# Designing a minibinder against Rickettsia ribosomal protein L21

This site on the Rickettsia 50S ribosomal protein L21 posed a mixed chemical problem: its strands and loops present nonpolar side chains among lysines, an aspartate and exposed backbone. A binder had to cover the greasy surface while leaving the polar groups access to water or a partner.

Target sequence: MFAVVKCGSKDYKVSAGDVIDVEKLDRTVGSVIKLDQVLLRSSGKKLEIGYPAVKGLVVEASIVEHFKDRKILVFKKKRRKNYRRKNGHRQNLTKIKIIKI

Starting 66-residue minibinder: PPGPVEVDEETIRRIRNNPDFAKQVVRIANLVLESGGLSPALRRLLRRLIRMAKRVVREAEAEENQ

In silico complex, binder last:
């Protein structure tokens, strides 16, 4: 049993017990959230697909932590010939644990 | 556990009648197929839905482009 949920700008395939990193959510660590943009759910024998979302379905998750991720190395402003300065760009992320689909 | 996987007829009709929904179905079904771990029955259903949905999208685009 799994679902596809939209969270922020991305879609995620999730199952109960999964831990995923999503775009930062403004919620306290330890709180339980409900993701209501459920685009698809598979329950084994039934496939439900929504437009834009399946009405009446939510995915419950808990906030595990907030952190910054080292995602992309960017050069300052523009590329320079023979210039190799490392400039870390970190994404603000929230780790969530899927409780219930 | 290879039992049939059902999608209701209303969903099928919506795909056929709504190119924007068909586009979403293609995108979401491909995301699921790429993730792996699916029963053979579910994979077959998703591929069938993608084929049907892509045809709907192509036909709608052809009508708009003359």
């Amino acid at each position: 049993m799994f679902a596809v949920v939209k969270c922020g700008s991305k879609d995620y395939k999730v199952s109960a017990g999964d831990v995923i990193d999503v775009e930062k959510l403004d919620r306290t660590v330890g709180s339980v959230i409900k993701l209501d943009q459920v685009l698809l759910r598979s329950s084994g024998k039934k496939l439900e697909i929504g437009y834009p979302a399946v009405k009446g379905l939510v995915v419950e998750a808990s906030i595990v932590e907030h952190f910054k991720d080292r995602k992309i190395l960017v050069f300052k402003k523009k590329r320079r010939k023979n210039y190799r300065r490392k400039n870390g760009h970190r994404q603000n992320l929230t780790k969530i644990k899927i409780i219930k689909i | 556990p290879p039992g049939p996987v059902e999608v209701d007829e209303e969903t099928i009709r919506r795909i056929r009648n709504n190119p924007d929904f068909a586009k979403q179905v293609v995108r979401i079904a491909n995301l699921v197929l790429e993730s792996g771990g699916l029963s053979p029955a579910l994979r077959r259903l998703l591929r069938r839905l993608i084929r049907m949905a892509k045809r709907v999208v192509r036909e709608a685009e052809a009508e708009e482009n003359q």

All structures and effects on binding were computed, not measured. Each candidate was made from the best design so far, initially the starting sequence.

## Ile28 to Phe and Leu42 to Trp

Aromatics replaced the binder's Ile28, which lay in helix 2 against target Val4, Leu39 and Leu40, and its Leu42, in helix 3 against target Phe2 and Leu47. The pair was predicted to weaken binding. Trp42 also reached target Ser42, Lys45 and Lys46, but Phe28 kept only Leu39. Either ring may have been too bulky.

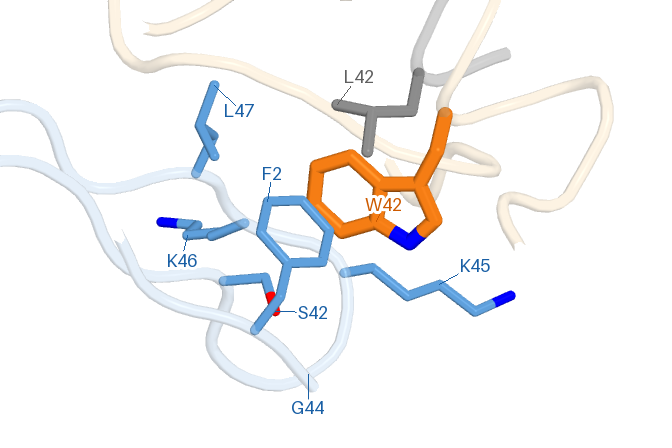
Leu42 to Trp, with the old side chain gray, the new one orange, and target residues including Phe2 and Leu47 blue. Throughout, dashed lines are the polar contacts of just the one model drawn; the description keeps to bonds found in a majority of the models.

## Phe21 to His and Leu31 to Val

In helix 2, the binder's Phe21 had covered target Ile49, Gly50 and Tyr51, and its Leu31 target Asp11 and Lys13. The candidate came out behind in the prediction. His21 retained only Tyr51, while Val31 made no steady contact, probably being too short.

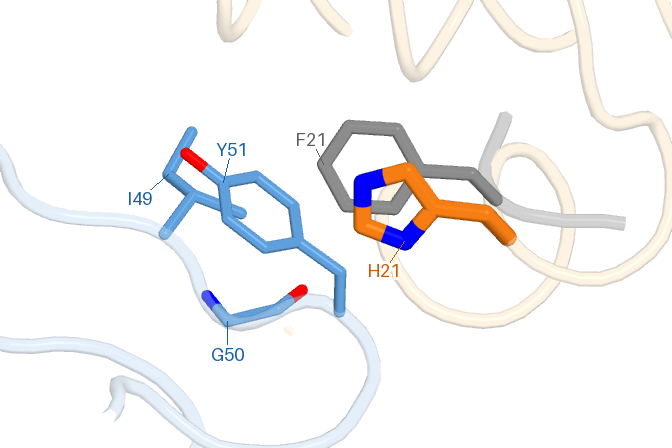
Phe21 to His beside target Ile49, Gly50 and Tyr51.

## Phe21 to Tyr and Val32 to Asp

These mutations added a hydroxyl to the ring covering target Ile49 through Tyr51 and replaced a valine resting on target Phe2 and Leu40. The modelled interface deteriorated sharply. Tyr21 kept the ring's contacts and hydrogen-bonded to the target's Gly50 backbone. Asp32 exchanged its nonpolar partners for a backbone hydrogen bond to target Lys13. Placing a charge at a greasy patch was plausibly costly.

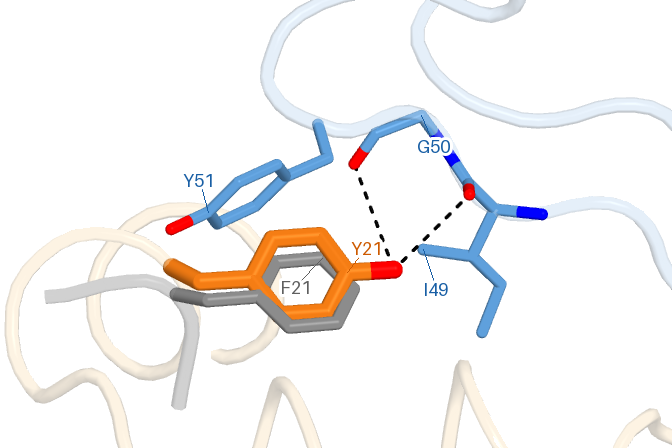
Phe21 to Tyr beside target Ile49, Gly50 and Tyr51.

## Leu38 to Glu and Leu49 to Tyr

The binder's loop residue Leu38 had leaned on target Phe2, while its Leu49, in helix 3, grazed target Leu47 and Ile49. Predicted binding hardly changed. Glu38 kept Phe2 and formed a salt bridge with target Lys13, and Tyr49 settled against Ile49. Losses elsewhere, including a backbone hydrogen bond to Leu47, may have offset these gains.

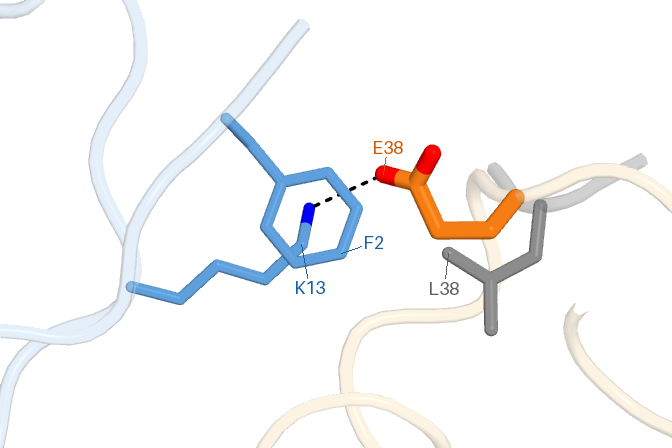
Leu38 to Glu with target Phe2 and Lys13.

## Asp8 to Ser and Asn30 to Thr

Neither Asp8, in the binder's opening loop, nor Asn30, in helix 2, had steadily touched the target. The candidate came out level in the prediction. The replacements made no lasting contact either, which probably explains the tie.

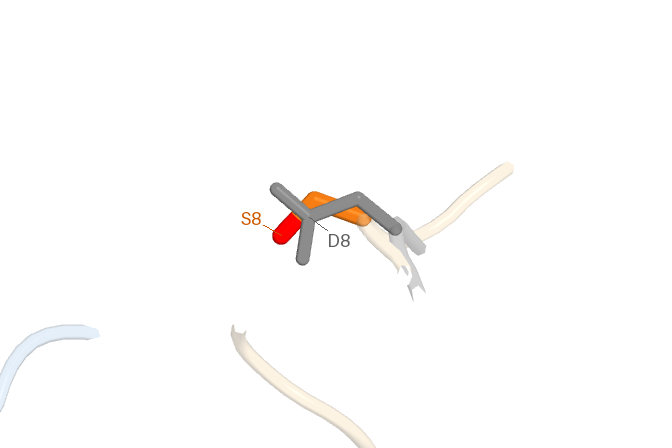
Asp8 to Ser, with no target residue near enough to draw.

## Glu6 to Asp and Leu45 to Met

The binder's Glu6 had formed backbone-to-backbone hydrogen bonds with target Lys45 and Leu47, and binder Leu45 had rested on that same leucine. Predicted affinity stayed about the same. Met45 only brushed Leu47, but binder Val7 now met it, and Asp6 preserved both bonds, which need no particular side chain.

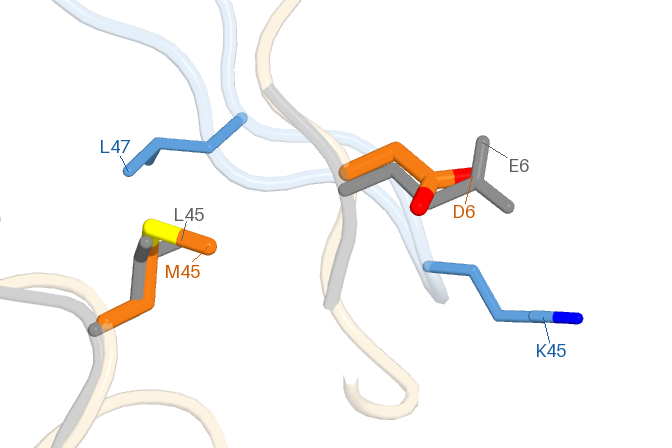
Glu6 to Asp and Leu45 to Met near target Lys45 and Leu47.

## Leu42 to Phe and Leu46 to Phe

Two rings entered helix 3, where Leu42 had contacted target Phe2 and Leu47 and binder Leu46 had skimmed the latter. They were predicted to destabilize the complex. Phe46 reached target Phe2, Leu40 and Leu47, while Phe42 touched only target Ser42, suggesting competition for space.

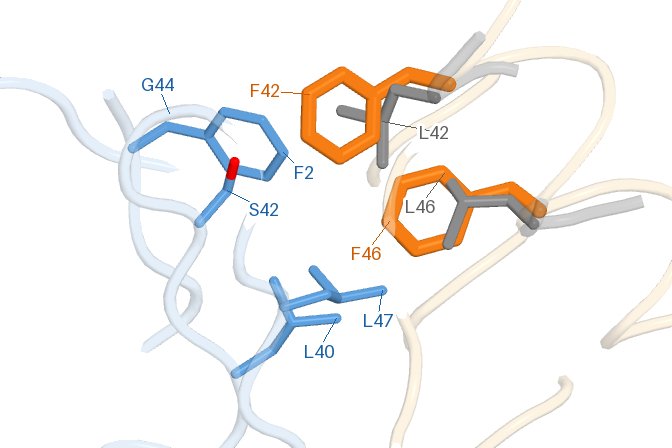
Leu42 to Phe and Leu46 to Phe with target Phe2, Leu40, Ser42 and Leu47.

## Leu38 to Tyr and Leu49 to Val

The leucine against target Phe2 was enlarged, and the one grazing target Leu47 and Ile49 was shortened. This design was predicted to bind much more weakly. Tyr38 touched target Phe2 and Lys13, binder Ser35 lost its hydrogen bond to that lysine, and Val49 had no steady partner. These modest shifts did not clearly explain so large a drop.

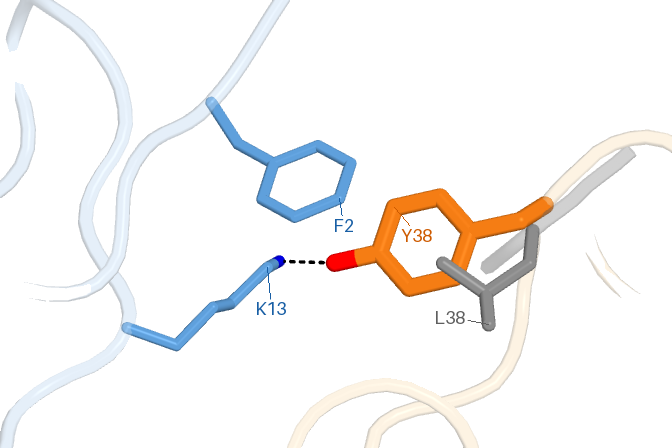
Leu38 to Tyr with target Phe2 and Lys13.

## Ile28 to Ser, Val32 to Ile and Leu49 to Ala

The binder's Ile28 and Val32 had together covered target Phe2, Val4, Leu39 and Leu40, with its Leu49 just reaching target Leu47 and Ile49. The modelled interface deteriorated. Ile32 added Val4, but Ser28 scarcely met the patch, Ala49 lost touch, and binder Glu6 lost its backbone bonds. Poorer nonpolar coverage was a likely cause.

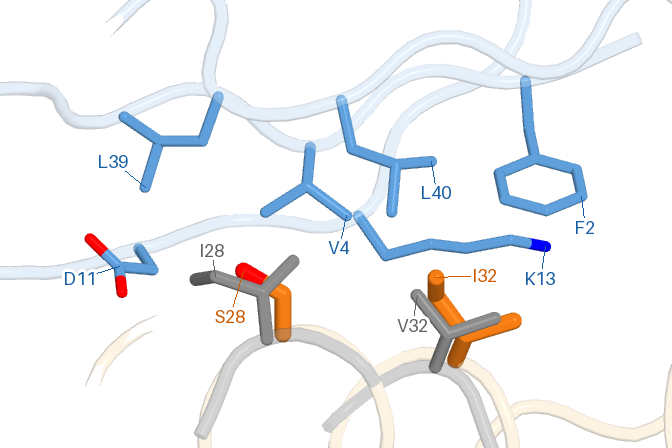
Val32 to Ile and Ile28 to Ser facing target Phe2, Val4, Leu39 and Leu40.

## Phe21 to Leu and Arg27 to Glu

Phe21 had spanned target Ile49 through Tyr51, and binder Arg27 had formed a salt bridge with target Asp11, close to target Lys6. The candidate fell far behind in the prediction. Leu21 held only Tyr51, and Glu27 found no steady partner. Reversing the charge beside Asp11 may have hurt, though it was not tested alone.

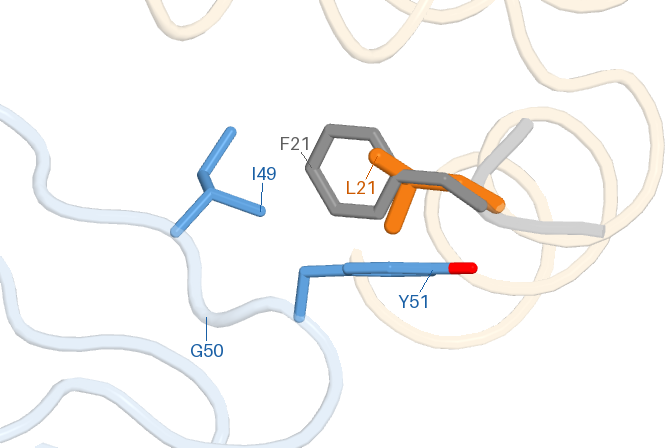
Phe21 to Leu beside target Ile49, Gly50 and Tyr51.

## Ser35 to Val and Leu42 to Phe

Ser35, in helix 2, had touched and hydrogen-bonded to target Lys13, while binder Leu42 lay against target Phe2 and Leu47. The mutations were predicted to weaken binding greatly. Val35 touched Lys13 without the bond, and Phe42 kept both partners and added target Ser42. Extra bulk may have strained the fit, but the contacts left the cause unclear.

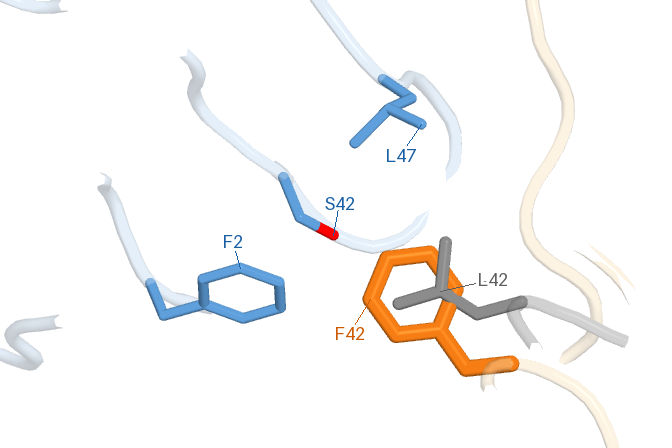
Leu42 to Phe with target Phe2, Ser42 and Leu47.

## Pro4 to Glu, Glu6 to Met and Leu49 to Tyr

The binder's Pro4 had brushed target Lys45, its Glu6 had paired with the target backbone, and its Leu49 had grazed target Leu47 and Ile49. The prediction was essentially unchanged. Glu4 stayed peripheral and Met6 lost the pairing, while Tyr49 lay against Ile49, perhaps compensating.

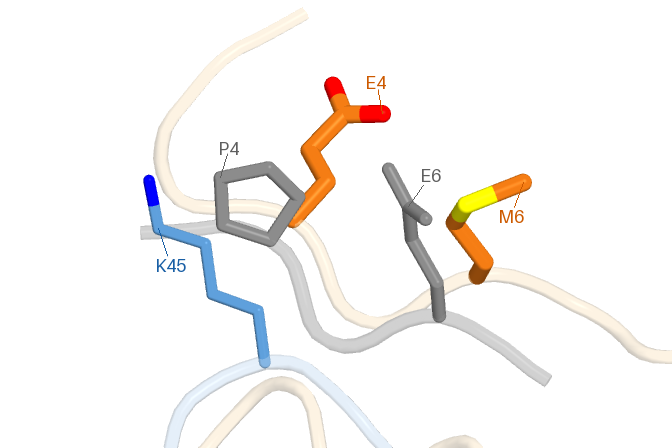
Glu6 to Met and Pro4 to Glu near target Lys45.

## Ile28 to Ala and Leu42 to Ile

This candidate trimmed the side chain over target Val4, Leu39 and Leu40 and moved the branch point of the one against target Phe2 and Leu47. It was predicted to bind more weakly. Ala28 reached only Val4, and Ile42 merely skimmed target Ser42. Both apparently left nonpolar surface uncovered.

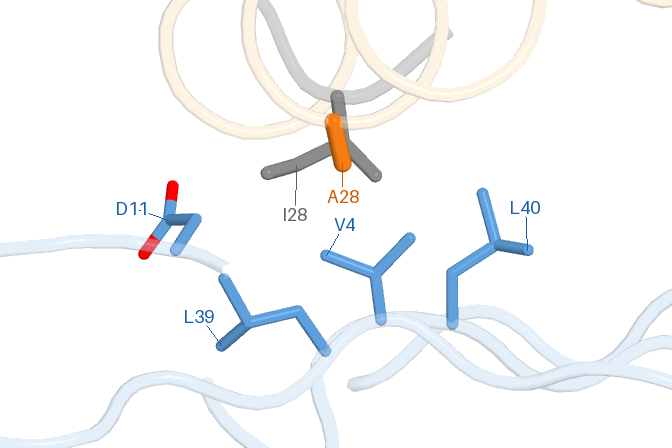
Ile28 to Ala facing target Val4, Asp11, Leu39 and Leu40.

## Phe21 to Leu, Ile28 to Leu and Leu42 to Pro

The original residues had covered three target patches: Ile49 through Tyr51; Val4, Leu39 and Leu40; and Phe2 with Leu47. Replacing them was predicted to destabilize the complex. In the binder, Leu21 kept only Tyr51, Leu28 missed Val4, and Pro42 had no steady contact. Proline, lacking a backbone amide hydrogen, may also have disturbed helix 3.

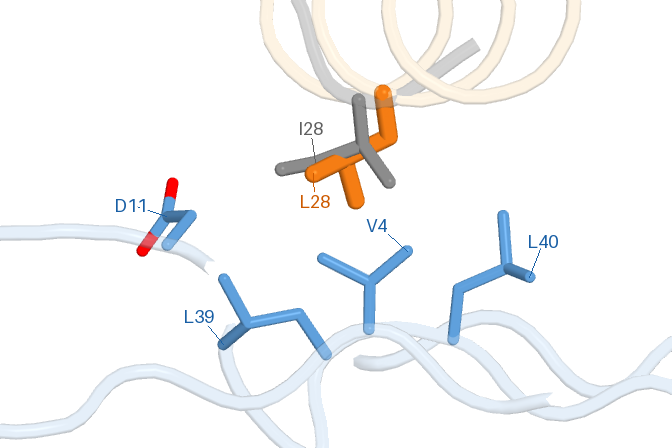
Ile28 to Leu facing target Val4, Asp11, Leu39 and Leu40.

## Val7 to Ile, Arg14 to Val and Leu49 to His

Arg14, in helix 1, had rested on target Tyr51. The binder's Val7 and Leu49 had lightly touched target Leu47, with Leu49 also brushing target Ile49. The modelled interface deteriorated markedly. Ile7 engaged Leu47 and Ile49, but neither Val14 nor His49 held a contact. Losing arginine's long reach to the ring, or nonpolar bulk at binder position 49, could have contributed.

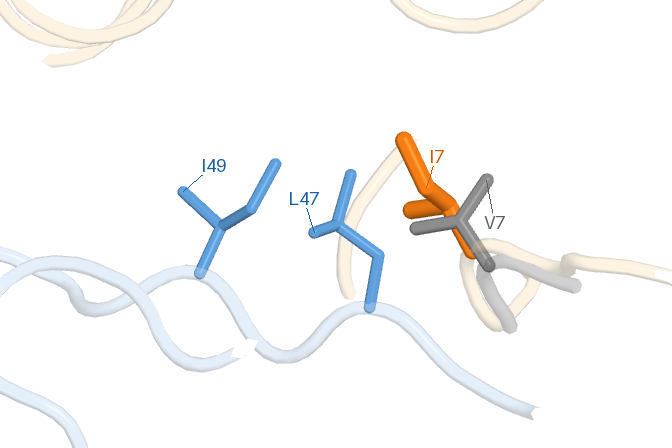
Val7 to Ile with target Leu47 and Ile49.

## Val5 to Pro and Ile28 to Val

Val5, in the opening loop, had contacted target Lys46, and binder Ile28 had sat on target Val4, Leu39 and Leu40. The pair was predicted to strengthen binding, and this became the best design so far. Val28 kept all three partners with less bulk, Pro5 skimmed target Gly44 through Lys46, and the binder's Asp20 and Gln24 gained target Tyr51. Valine may have let helix 2 settle better, or proline may have stiffened the loop.

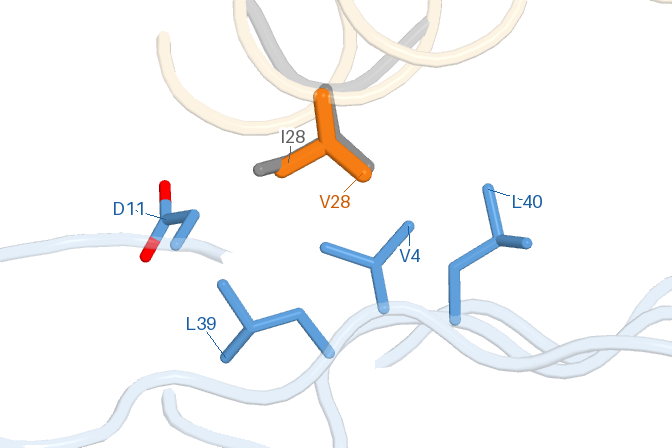
Ile28 to Val facing target Val4, Asp11, Leu39 and Leu40.

## Pro1 to Gly, Asp20 to Arg and Phe21 to Met

The binder's Pro1 had no steady partner, its Asp20 touched target Tyr51, and its Phe21 covered target Ile49 through Tyr51. The candidate came out ahead in the prediction, and all three mutations were carried forward. Gly1 remained free, Arg20 and Met21 both met Tyr51 alone, and binder Val7 gained Ile49. Arginine may suit an aromatic neighbor better than aspartate does, but no mutation was isolated.

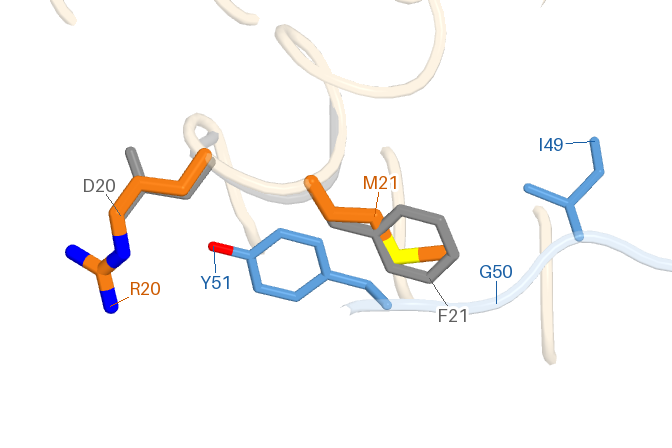
Phe21 to Met and Asp20 to Arg beside target Ile49, Gly50 and Tyr51.

## Gly3 to Asn, Glu6 to Gln and Glu34 to Asp

The binder's Gly3 had grazed target Lys45, its Glu6 had paired with target Lys45 and Leu47, and its Glu34 had no lasting contact. Predicted binding held steady, and the mutations were not kept. Asn3 brushed target Gly44, Gln6 preserved the pairing and Asp34 stayed free, so little appeared to change at the interface.

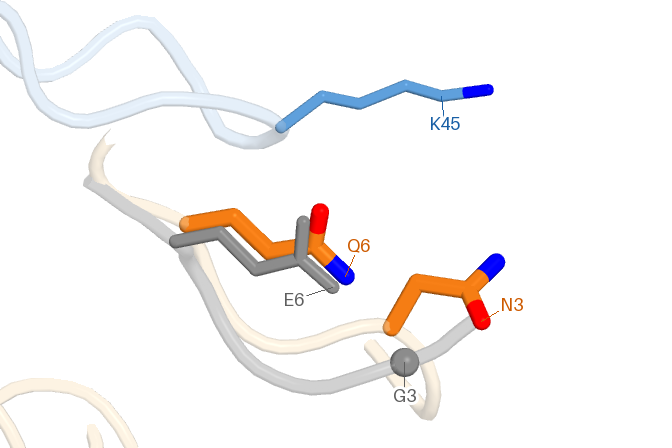
Glu6 to Gln and Gly3 to Asn near target Lys45.

## Glu6 to His and Ser35 to Ala

Both binder residues had made hydrogen bonds, Glu6 to the backbone of target Lys45 and Leu47 and Ser35 to target Lys13. The candidate finished level in the prediction and was not adopted. His6 added a bond to the Lys45 backbone, while Ala35 touched Lys13 without one. The serine's bond seemed dispensable, or else was compensated.

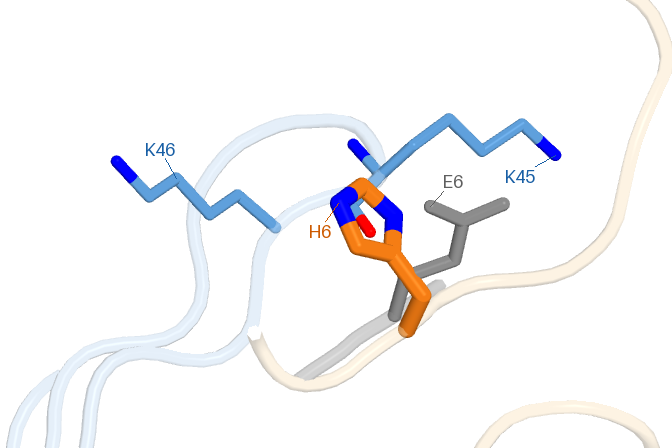
Glu6 to His near target Lys45 and Lys46.

## Pro1 to Gly, Val5 to Pro, Asp20 to Arg, Phe21 to Met and Ile28 to Val together

The best design overall carried these five mutations. It was predicted to bind far more tightly than the start, with a confidently modelled interface.

Final sequence: GPGPPEVDEETIRRIRNNPRMAKQVVRVANLVLESGGLSPALRRLLRRLIRMAKRVVREAEAEENQ

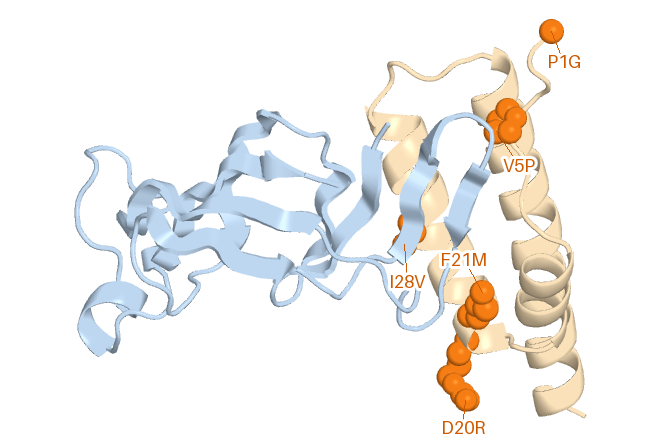
The final complex, with the target pale blue, the binder pale orange and the mutated side chains as orange spheres.

## What this target wanted from a binder

The predictions favored closely fitted aliphatic side chains at the center: binder Val28 over target Val4, Leu39 and Leu40, binder Val32 on target Phe2, and binder Leu42 against target Phe2 and Leu47. Around them, the binder's Arg14, Arg20, Met21 and Gln24 gathered at target Tyr51, its Arg27 paired with target Asp11, and its Leu31 reached target Asp11 and Lys13. Binder position 6 bonded through its backbone and tolerated varied side chains, while position 35 accepted serine or alanine.

Since mutations always came in groups, the cautions are inferences. The predictions disfavored designs with anything tried at binder position 28 other than the β-branched valine or isoleucine, any tested replacement of Leu42, an acid at 27 or 32, valine at 14, 31 or 35, or valine, alanine or histidine at 49. Overall they favored shape that matched the nonpolar patch over added aromatic bulk.